Designing a minibinder for a DUF6931 family protein

The target is a DUF6931 family protein from Providencia rettgeri, possibly a single domain of it. Its binding site consists of helices and adjoining loops, with many nonpolar side chains among polar and charged ones. All structures and outcomes here are computed predictions, and none comes from an assay.

Target sequence: MKQNESSTQQLLELDQWEKTLQQWFYSLSPQVLGPQLAILLQKITPIANHQLLNDISSAYHEKNDSLRWSIFEKAQLIGFGTPTGSLALALFWSYGSMSPLGFEPVYPDPKLSSQMLYCVVLMVVTQLADSPINGLTQFLSLYTTIKGT

Starting binder, 67 residues: MRLSWKTPYLKVAAKAAIHPGGHKNSEFFKWFLDVANLDDEDLEKFKEFIDLFEDDDDDDDDFFFKR

Here is the predicted structure of the unmutated complex.
């Protein structure tokens, strides 16, 4: 019997870990989590990104369409495949039209913003540690600190 | 087994590219996916997800707008 085999234990831990992450994520409102991630990212990204992260938080709260588009344009310079850039995409899809001003409105799938927000969490978790369990532990510790302030 | 952000990310990007008003907005999403600096392997996965989502038998996304 191979109950203590390391690879088998890792598979069980990853399955439990992933379910725990998803349960945690889906227990939260995207409108609450988005601004919290903007604060969290300021703890782990260069100071050059901090103004954009503050703008992202403001755009979630104020639902300012002009600010939303300005953030989208700046995120493209940072790169959409980064935590900050992906958070800007999550914001971009959380309200308003995907069509430029003067064109007929086109609204995103309601789940698109939340799905991108989950990708931001995964990016941060994988950036914090080489191990998924250690990365999640560090992420949840950071999140708890942010929430407690 | 390793946790990876890329596969879920590419799925979300593919849904954004084909979904609602998607064929009317596909040039817009192709543009920002280009600036995401995807390598050839990521682009192949992205194309596979596009084909998967468009090949759904009840997927007639060019007939109706969803929102």

In the starting model, binder L3 lies in a loop against target W17, T126 and P132. The binder's first helix sets W5, P8, Y9, V12 and A16 along a target surface that includes W93, L112, M116, L122 and M123. From the second helix, W31 and V35 reach target F72, Q76 and F80. Each variant is built on and compared with the reference, the best design so far, and its changes are kept only if it does better.

The first variant, L3Y/V12I, is expected to hurt binding. Binder L3 fits against target W17, while V12 rests on target Q115 and M116. Both replacements are larger and might crowd these spots, but the variant has no reliable pose in which to check.

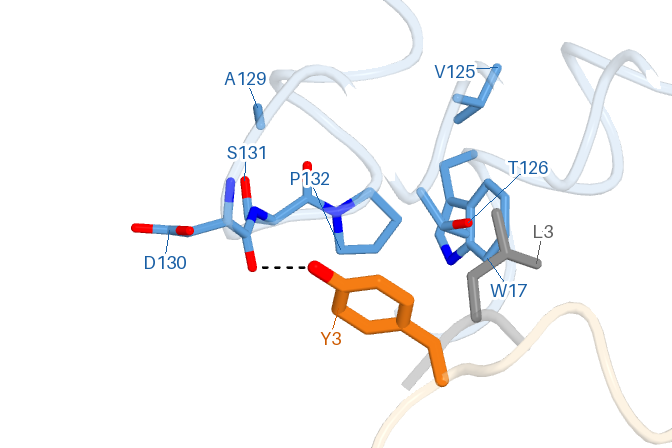
L3Y near target W17, T126 and P132, with the old side chain in gray, the new one in orange and target residues in blue. Here and below, any dashes link polar atoms that lie close in one sampled model; some don't hold up in repeat predictions, and the text doesn't count them.

With L3M/F28L, predicted binding stays about level. The flexible methionine keeps the leucine's partners and adds target V125 and S131, while neither residue at binder position 28 holds a steady contact. Extra contacts need not mean a better design.

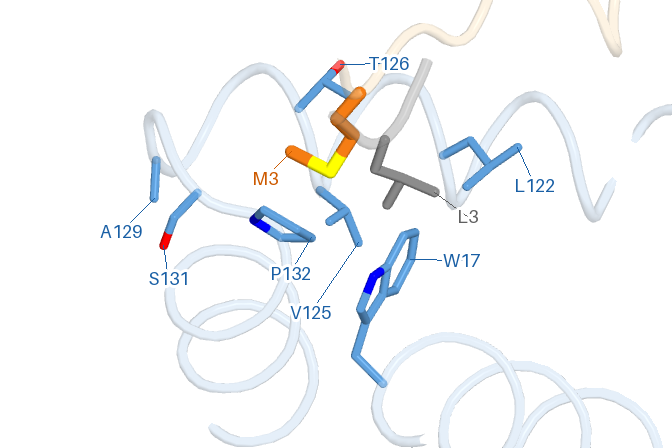
L3M with target W17, V125, T126, S131 and P132.

L3V/N25E/F28M is also expected to make little difference. The shorter valine retains only target W17. Binder position 25 gives up a marginal contact with target M98, which binder M28 now lies against, so losses and gains may offset each other.

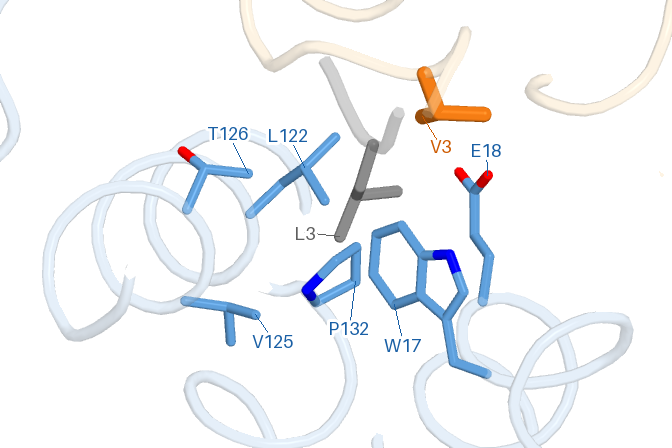
L3V with target W17, T126 and P132.

Y9N/F29K/F32K is expected to hurt greatly. In the reference, binder Y9 hydrogen-bonds to the backbone of target F80 and packs against target M116, C119 and M123, a span that asparagine probably cannot cover. The two phenylalanines have no steady target contact, but lysines in their place could disturb the binder's own packing. No dependable pose emerges to separate these possibilities.

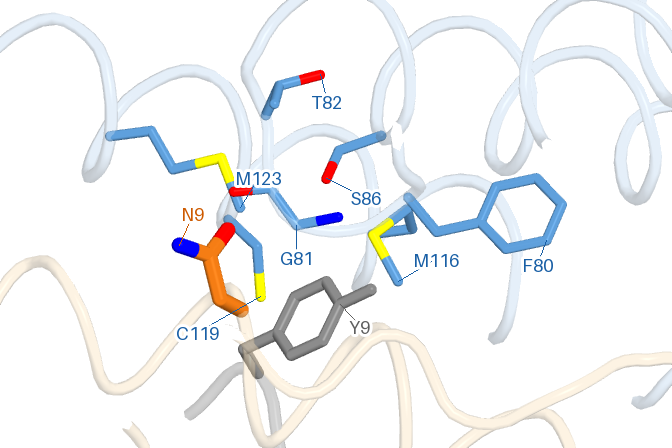
Y9N laid onto the earlier design's pose, near target F80, M116, C119 and M123.

The model predicts that L3F/S4D/Y9H hurts as well, and its placement is uncertain. It puts a ring beside target W17, a charge where binder S4 grazed the nonpolar target L122, and a shorter, more polar ring in place of binder Y9. Any of these could be responsible.

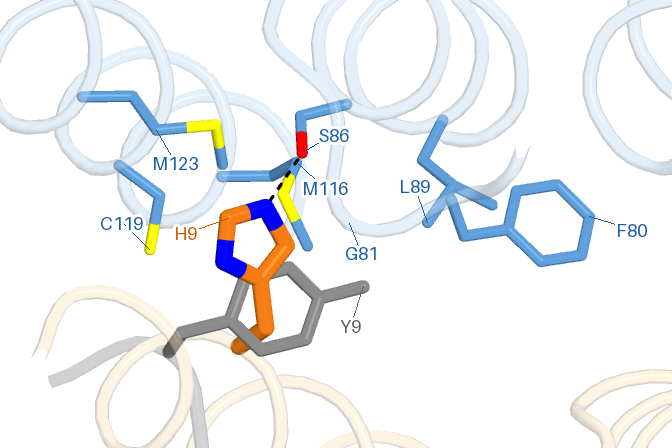
Y9H with target F80, G81, M116 and M123.

Y9Q/F29Y is expected to hurt too, again without a trustworthy pose. Glutamine can form hydrogen bonds but lacks tyrosine's broad face for packing on the target methionines. Binder F29 had no steady target contact, so suspicion falls on position 9, though it is not tested alone.

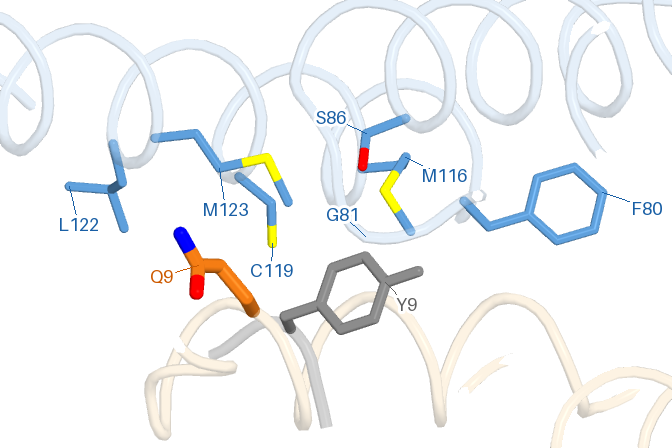
Y9Q superimposed on the earlier design's pose, near target F80, M116 and M123.

F28Q/A36L is expected to help greatly and becomes the reference. Neither original residue held a steady target contact. Now the amide of binder Q28 hydrogen-bonds to target S99, and binder L36 brushes target F80. The pose also shifts: binder W5 meets target G81, while binder Y9 leaves target C119, packs on F80 and moves its hydrogen bond to the G81 backbone. The gain may come from this reseating, and neither change can claim it alone.

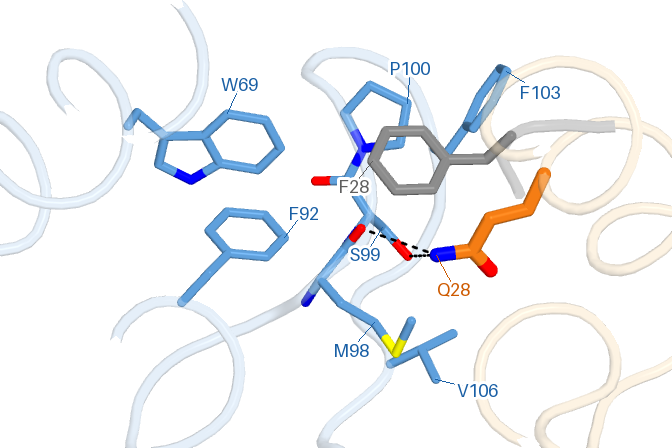
F28Q with target M98, S99, P100 and F103.

For R2W/Q28G, the expectation is that binding is badly hurt. Binder R2 trades a salt bridge with target D130 for tryptophan packing on target T126, D130, S131 and P132 and a hydrogen bond to the A129 backbone. Glycine removes the bond to target S99 and may loosen the second helix. Binder Y9 also loses its bond to target G81, and the new contacts evidently do not compensate.

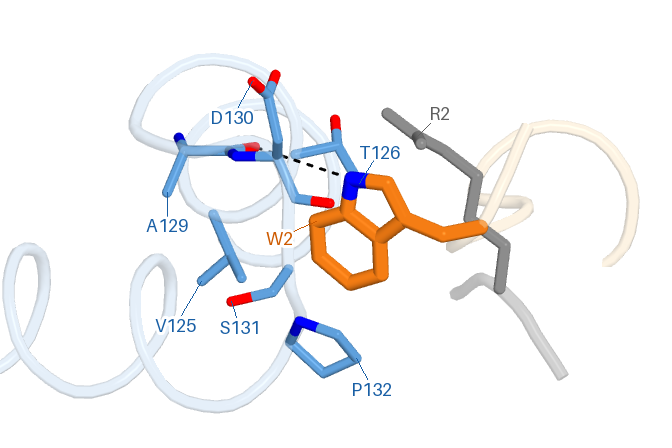
R2W with target T126, A129, D130, S131 and P132.

L3I/F65Y leaves predicted binding much as it was. Isoleucine keeps target W17 and P132 and exchanges L122 for T126. In the binder's tail, position 65 loses a faint contact with target Q22, and D60 loses a salt bridge with target K111, at no evident net cost.

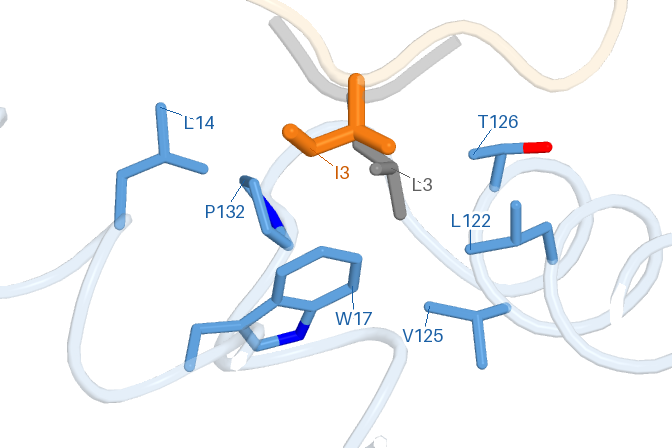
L3I with target W17, L122, T126 and P132.

V12I/Q28H is expected neither to help nor to hurt. Binder I12 adds target W93 to the valine's partners, while H28 packs on target M98 instead of bonding to S99. Since isoleucine fits here, L3Y looks the likelier cause of the first variant's setback.

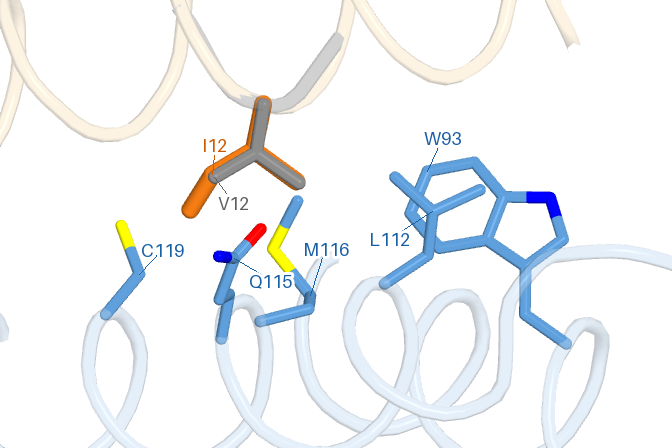
V12I with target W93, Q115 and M116.

Little change is predicted for D61N/F65H. Binder position 61 has no steady target contact before or after, and position 65 loses only its light touch on target Q22. These tail positions seem to contribute little.

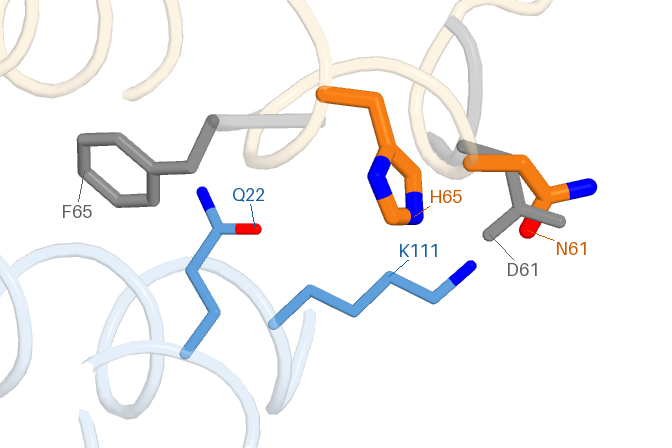
D61N and F65H near target Q22 and K111, with the old binder laid onto the new pose.

P20I/F65Y is expected to help and is carried forward. At binder position 20, a proline that skimmed target V106 becomes an isoleucine packed against target M98, a good nonpolar match. Neighboring binder H19 gains a hydrogen bond to the backbone of target Y107. Binder Y65 has no steady contact and appeared earlier in a neutral variant, so P20I is the likelier contributor. The bond from binder Q28 to target S99 disappears, suggesting that it is dispensable.

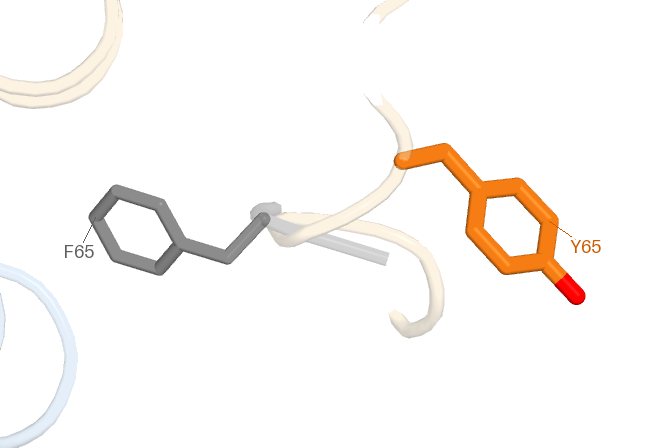
F65Y, with the old binder laid onto the new pose and no target residue close enough to be drawn.

F63L/K66E is expected to have no clear effect. The smaller leucine only grazes target Q115, where binder F63 packed, and position 66 loses a marginal contact with target E18. Reversing the charge there carries no obvious penalty.

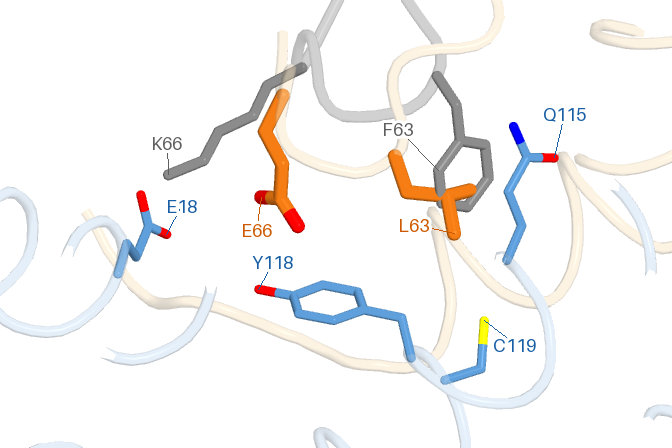
F63L and K66E with target E18, Q115 and Y118.

Predicted binding also holds steady with M1T/L3I. Threonine drops a slight contact with target P132, and isoleucine keeps target W17 and T126 while trading L122 and V125 for P132. This patch appears to accept several aliphatic shapes.

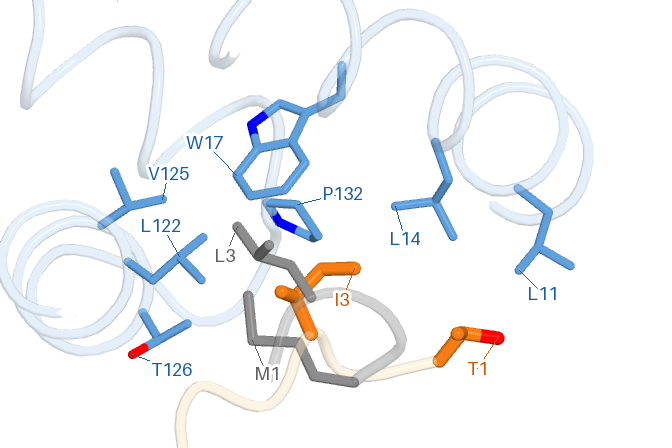
M1T and L3I with target W17, L122, T126 and P132.

Y9T/F63M/F64A is expected to hurt. Threonine still touches target M116 and M123 but loses F80 and G81, including the backbone hydrogen bond. In the tail, binder position 63 releases target Q115, and alanine forfeits the packing of binder F64 on target Q22, Y26 and Y118. The result fits a need for tyrosine's reach, though the tail may share the blame.

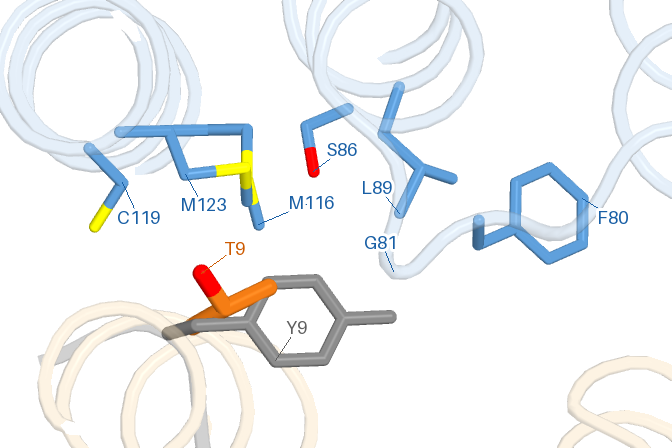
Y9T with target F80, G81, M116 and M123.

H19Q/I20V/V35K is expected to help and becomes the reference. Binder Q19 keeps target L112, gives up M98 and P108, and hydrogen-bonds to the backbone of target D109 instead of Y107. Binder V20 preserves the packing on target M98. Binder K35 leaves target F80 but still lies against F72 and Q76, and adds a salt bridge with E73. Lysine plausibly suits this spot because its hydrocarbon stem can pack while its tip pairs with the acid, but the three changes are only tested together.

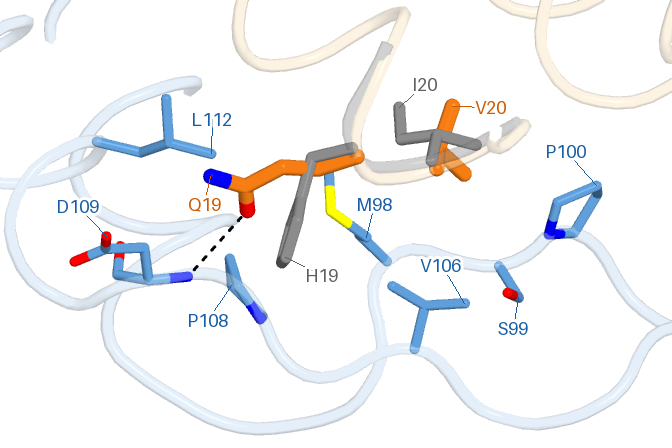
H19Q and I20V with target M98, P108, D109 and L112.

This variant is the best overall. It carries H19Q/P20V/F28Q/V35K/A36L/F65Y relative to the start, has a confidently modelled interface, and is predicted to bind far better.

Final binder: MRLSWKTPYLKVAAKAAIQVGGHKNSEQFKWFLDKLNLDDEDLEKFKEFIDLFEDDDDDDDDFFYKR

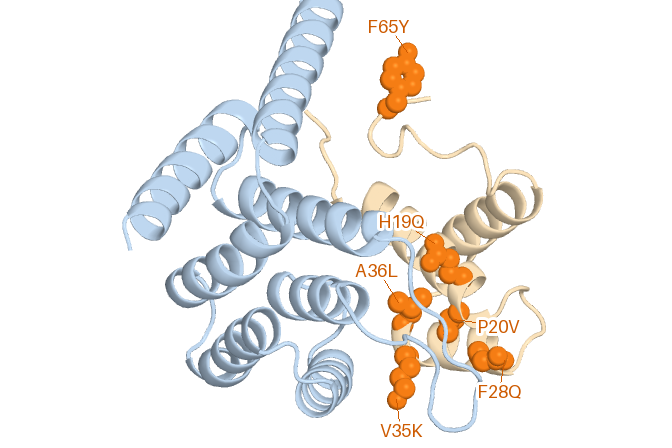
The final complex, with the target in pale blue, the binder in pale orange and side chains that differ from the start as orange spheres.

For this target, the predictions favor a nonpolar core of contacts with polar partners around it. Binder Y9 appears central, packing on target F80, M116 and M123 and bonding to the G81 backbone. Binder W5 covers target L122 and M123, V12 and A16 supply small nonpolar side chains against target M116, W93 and L112, and W31 and F32 bring aromatic rings to target F72. Around these, the favored design has a branched aliphatic residue at position 20 for target M98, glutamine at 19 for the target D109 backbone, glutamine at 28 beside target P100 and F103, and lysine at 35 for target E73.

The predictions tolerate varied aliphatic residues at binder position 3 and substitutions at 61, 65 and 66. They argue against replacing Y9 with smaller or more polar residues and against aromatic rings at position 3. They also suggest caution with R2W/Q28G, lysines at 29 and 32, and removing the ring of F64. Each of these warnings rests on variants with several changes, so the share of any one remains an inference.